Biochemist: How does a binder grip a site made mostly of loops, where greasy side chains lie beside carboxylates and exposed backbone? It has to cover the first while finding polar partners for the others. The target is a carboxypeptidase-like regulatory domain-containing protein from Bacteroidota, and the design is a 93-residue minibinder.

Target sequence: MNKLSITLILFLISIGNLYSQERMIKGRVIAENLEILPFASIMVNDTIEVGKPDVNGYFQINVPVSEQKIIFICVGFEVTHLSLDEKCNEVEVIMMDAVTYDFITLKRVDKLRKKRFNNLSKLHKEAFKKGIFKTDKACYKQEFIPYYKKK

Starting binder: QRIRELKVRFKIEDGKFKVTISVSYDDNSSSDLSFELLNFEGDKDLKLSLEQLEELYEYVKDKGFEFFKSGDKNGDEDLQAQVKARLRKLLKR

Structural biologist: Every structure and outcome here is a prediction from modelled interfaces, with nothing measured. The binder's first strand runs along the target, making backbone hydrogen bonds to target Thr100 and Asp102 and salt bridges to Glu35 and Asp97. Nonpolar side chains from the binder's strands, first helix and a loop gather around target Phe39 and Val75.

Biochemist: What does R4I do in that first strand?

Structural biologist: Predicted binding is essentially unchanged. Like Arg4, the binder's Ile4 hydrogen-bonds to target Asp102 through its backbone, which needs no particular side chain. It adds packing on target Phe103, while binder Lys69 loses its salt bridge to Asp102, so gain and loss may cancel. The replacement is not kept.

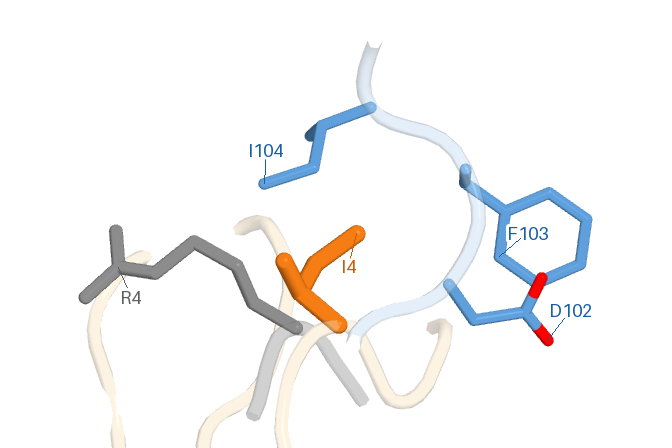
R4I is shown near target Asp102, Phe103 and Ile104, with the old side chain gray, the new one orange and target residues blue. Throughout, dashed lines are the polar contacts of just the one model drawn; the discussion ignores those that don't recur across predictions.

Biochemist: And K11L, further along the strand?

Structural biologist: It makes no real difference to predicted binding. Binder Lys11 forms a salt bridge with target Glu35, whereas leucine only grazes Glu35 and Phe39. Binder Arg9 also gains packing on target Asn33. The lysine's bridge seems dispensable, perhaps because Arg9 also pairs with Glu35. The starting design stays.

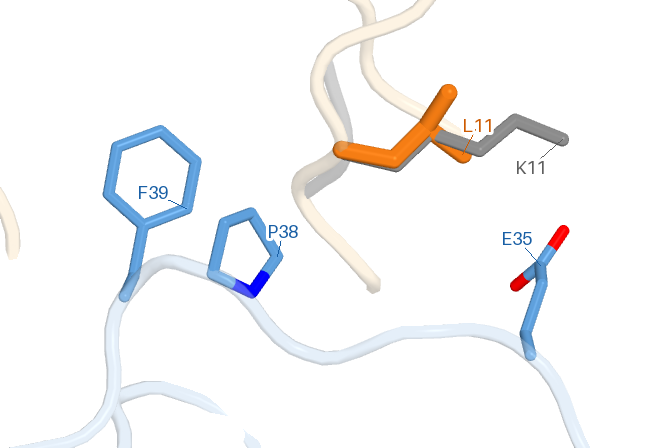
K11L is shown with target Glu35, Pro38 and Phe39.

Biochemist: What about R9Y together with I12L?

Structural biologist: Predicted binding is reduced. Binder Arg9 hydrogen-bonds to target Asn33, bridges Glu35 and Asp97, and rests against Phe77. Tyrosine retains only the Phe77 contact. Binder Leu12 still touches target Phe39, as isoleucine does, and adds Pro38. Losing the polar network is the likelier cause, though the replacements are not separated. Neither is kept.

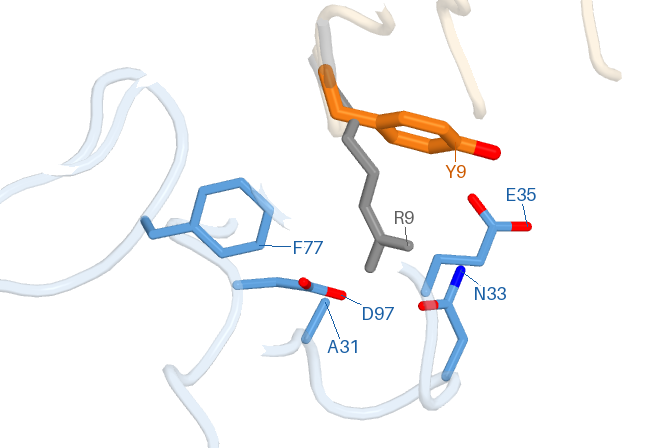
R9Y is shown with target Ala31, Asn33, Glu35, Phe77 and Asp97.

Biochemist: How does a mutant with R2E and R9L fare?

Structural biologist: It is predicted to destabilize the complex greatly. Binder Glu2, in a loop, lies against target Phe103 just as arginine does. Leu9 keeps the Phe77 contact but none of the polar ones, and the binder's Phe65 and Lys69 lose their contacts with target Thr100 and Asp102. Trading two positive charges for a negative one and a hydrocarbon plausibly suits this acidic surface poorly. Both are dropped.

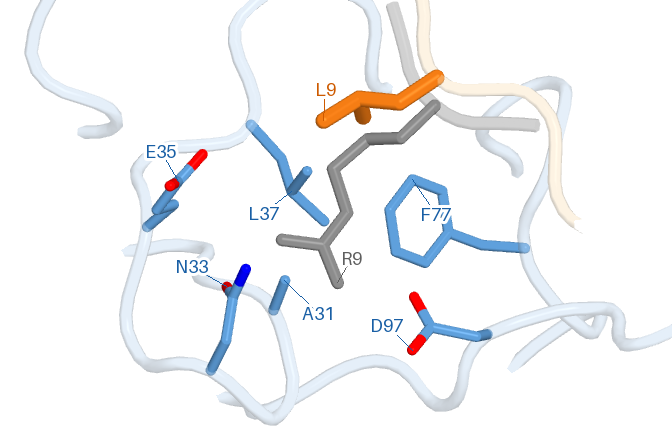
R9L is shown with target Ala31, Asn33, Glu35, Leu37, Phe77 and Asp97.

Biochemist: What happens with E5W?

Structural biologist: Predicted binding is sharply reduced. The binder's Glu5, in the first strand, lies against target Val99 and Tyr101. With tryptophan the binder adopts a different pose, and the new ring meets target Val75 and Phe77 instead. The bulky indole may not fit the original arrangement, so Glu5 stays.

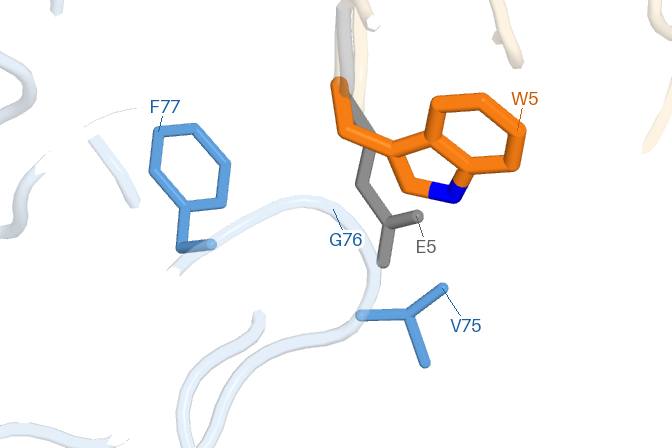
E5W is shown with target Val75, Gly76 and Phe77, with the old binder laid onto the new pose.

Biochemist: What does L50F do in the first helix?

Structural biologist: It is predicted to boost binding. Binder Leu50 hardly reaches target Val75, whereas phenylalanine packs against both Ile73 and Val75. The larger ring probably covers nonpolar surface that leucine leaves open. This mutant becomes the best design so far.

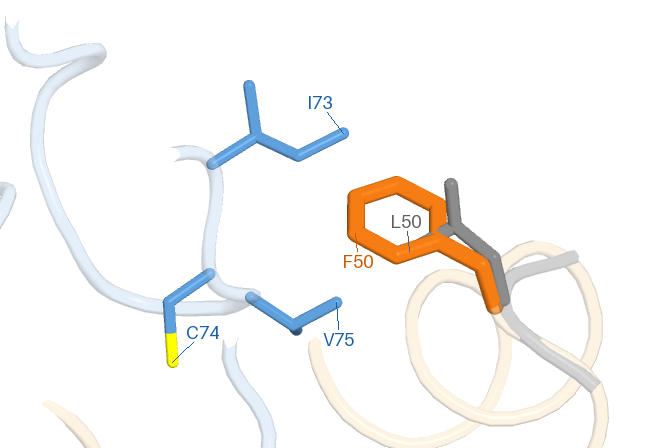
L50F is shown with target Ile73, Cys74 and Val75.

Biochemist: With Phe50 in place, what about R2I?

Structural biologist: Predicted binding holds about level. Arginine and isoleucine at this binder loop position both lean on target Phe103, suggesting that a stretch of hydrocarbon is enough and the charge matters little. The replacement is not carried forward.

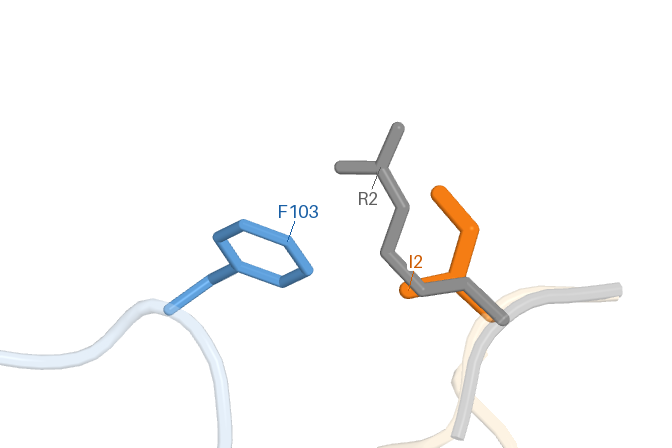
R2I is shown beside target Phe103.

Biochemist: And R9L combined with L53P?

Structural biologist: The pair is predicted to diminish binding severely. No reliable pose emerges, so new contacts cannot be described. Leucine cannot supply binder Arg9's polar bonds, and proline replaces a helical leucine that touches target Phe39 and Val75. Lacking a backbone NH, proline may also distort that helix. Either could contribute, and neither is kept.

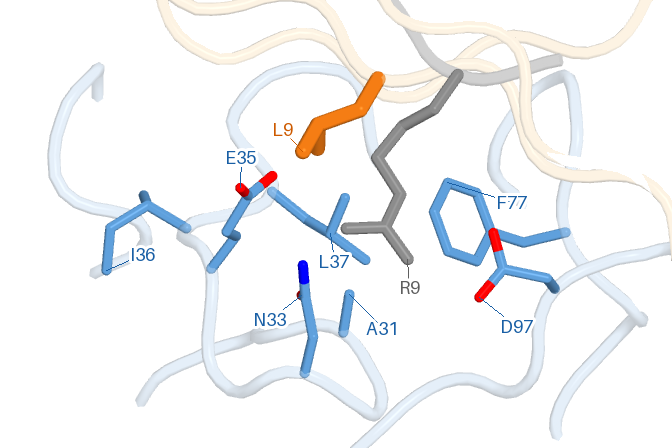
R9L is shown with target Ala31, Asn33, Glu35, Ile36, Leu37, Phe77 and Asp97, with the mutant laid onto the earlier design's pose.

Biochemist: What does L53F do by itself?

Structural biologist: Predicted binding is reduced. Binder Phe53 touches the same target residues as leucine, Phe39 and Val75, so the contacts do not explain the loss. A rigid ring may fit less comfortably in space that leucine already fills. Leu53 stays.

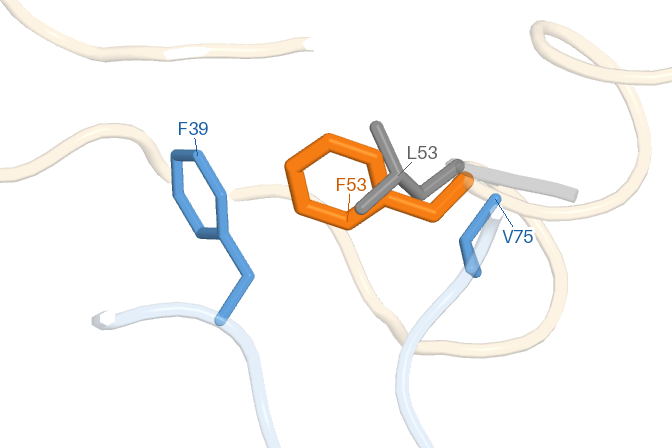
L53F is shown with target Phe39 and Val75.

Biochemist: How about F10M, back in the first strand?

Structural biologist: That replacement is predicted to destabilize the complex. Binder Phe10 packs against target Phe39, while methionine gives up that contact and settles on Val75. A flexible thioether seems a poor substitute for ring-to-ring packing, and the phenylalanine is retained.

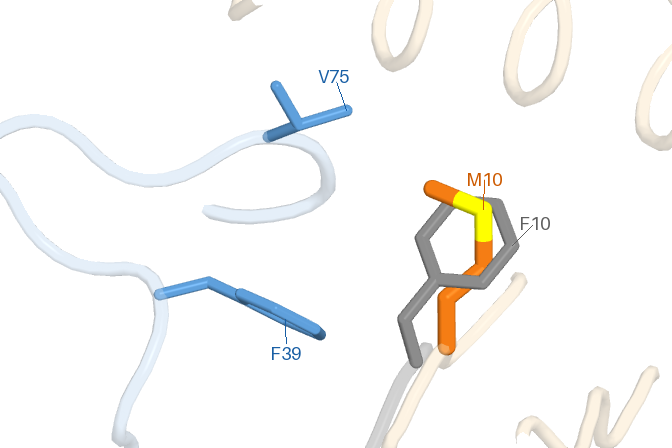
F10M is shown with target Phe39 and Val75.

Biochemist: What comes of L6M with E54Q?

Structural biologist: Predicted binding is improved. Binder Met6 keeps leucine's backbone hydrogen bond to target Thr100 and adds packing on that residue. In the helix, Gln54 only brushes target Val75, as glutamate does, but removes a negative charge. Binder Phe10 also gains contact with Val75, and Phe65 with target Asp102. Closer packing and the altered charge could each help, so the credit cannot be divided. Both replacements join Phe50 in the best design so far.

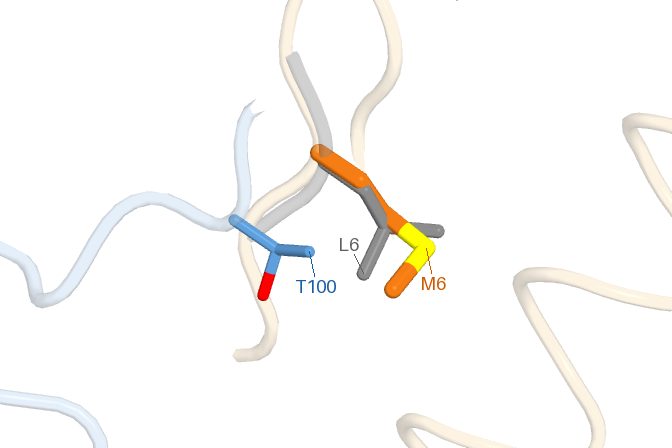
L6M is shown beside target Thr100.

Biochemist: And F10P on that background?

Structural biologist: It is predicted to diminish binding. Binder Phe10 now packs on target Phe39 and Val75, and proline scarcely reaches either. Binder Met6 loses its packing on target Thr100, and a new salt bridge from binder Lys7 to target Asp97 does not make up the difference. As with methionine, losing the aromatic ring probably matters, and proline may disturb the strand too. Phe10 stays.

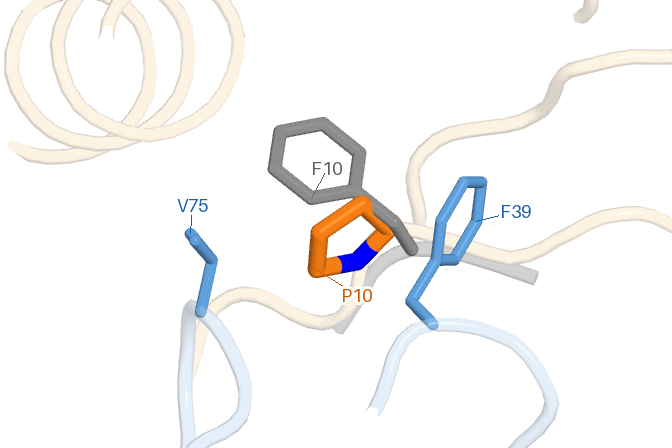
F10P is shown with target Phe39 and Val75.

Biochemist: What about L38A plus E66A?

Structural biologist: Predicted binding is about the same. Binder position 38 lies in the third strand and position 66 in the first helix, and neither makes steady contact with the target before or after. That probably explains the indifference. Neither alanine is adopted.

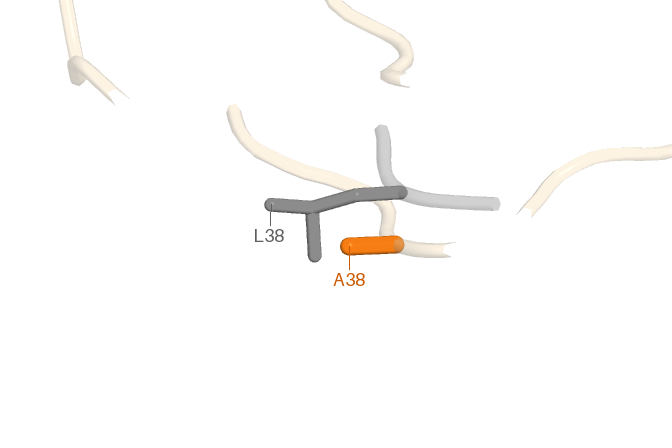
L38A is shown with no target residue close enough to be drawn.

Biochemist: What does R4K do?

Structural biologist: It leaves predicted binding effectively unchanged. In the best design so far, binder Arg4 only skims target Thr100, Tyr101 and Asp102, and lysine does likewise with the same charge. Together with the isoleucine result, this suggests a tolerant position. Arg4 remains.

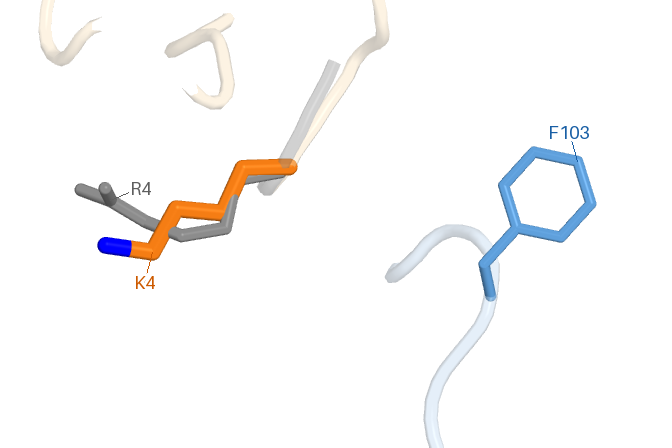
R4K is shown near target Phe103.

Biochemist: And K11P with L53H?

Structural biologist: Predicted binding is greatly reduced, and the mutant has no dependable pose. Binder Lys11 had bridged target Glu35, and Leu53 had rested on target Val75. Since leucine is tolerated at position 11, the lost bridge alone is an unlikely explanation. Proline may disrupt the strand, or polar histidine may sit badly against the nonpolar patch. Both are discarded.

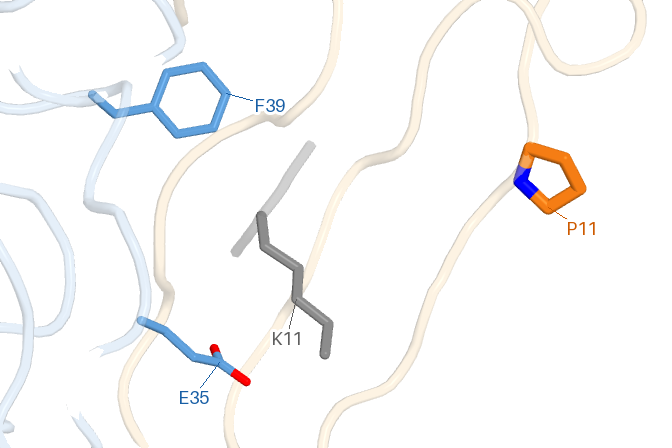
K11P is shown with target Glu35 and Phe39, with the mutant laid onto the earlier design's pose.

Biochemist: Which design comes out best overall?

Structural biologist: The one carrying L6M, L50F and E54Q. Its predicted binding is improved over the start, and its interface is modelled with confidence.

Final binder: QRIREMKVRFKIEDGKFKVTISVSYDDNSSSDLSFELLNFEGDKDLKLSFEQLQELYEYVKDKGFEFFKSGDKNGDEDLQAQVKARLRKLLKR

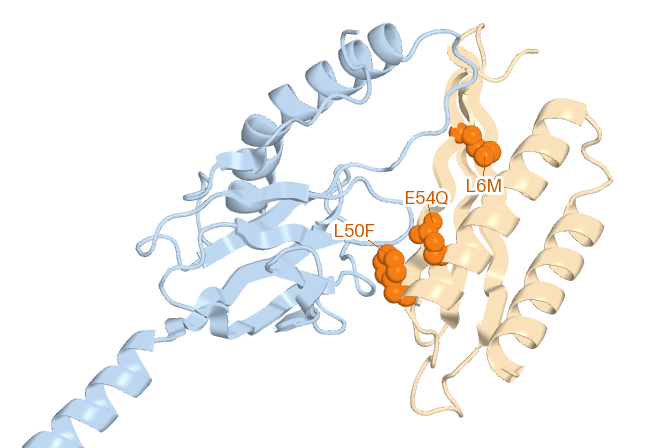
The whole final complex is shown with the target pale blue, the binder pale orange and the side chains that differ from the start as orange spheres.

Biochemist: So what does this target want from a binder?

Structural biologist: The predictions favor close nonpolar packing around target Phe39 and Val75. On the binder, that means an aromatic ring at position 10, phenylalanine at 50 reaching target Ile73, Cys74 and Val75, and leucine at 53. Binder Ile12, Phe17, Leu46 and Tyr57 complete the cover.

Beside that patch, they favor arginine at binder position 9 to engage target Asn33, Glu35 and Asp97, although it is only ever replaced alongside another residue. The first strand should keep its backbone bond to target Thr100, with Glu5 against target Val99 and Tyr101. Met6 and Gln54 are favored as a pair, while binder positions 2, 4 and 11 tolerate the single replacements tried.

The predictions argue against tryptophan at 5, phenylalanine at 53, and giving up the ring at 10 or the charge at 9. Every mutant with a proline in the first strand or helix also fares worse. Extra bulk seems to pay where it reaches uncovered target surface without shifting the pose.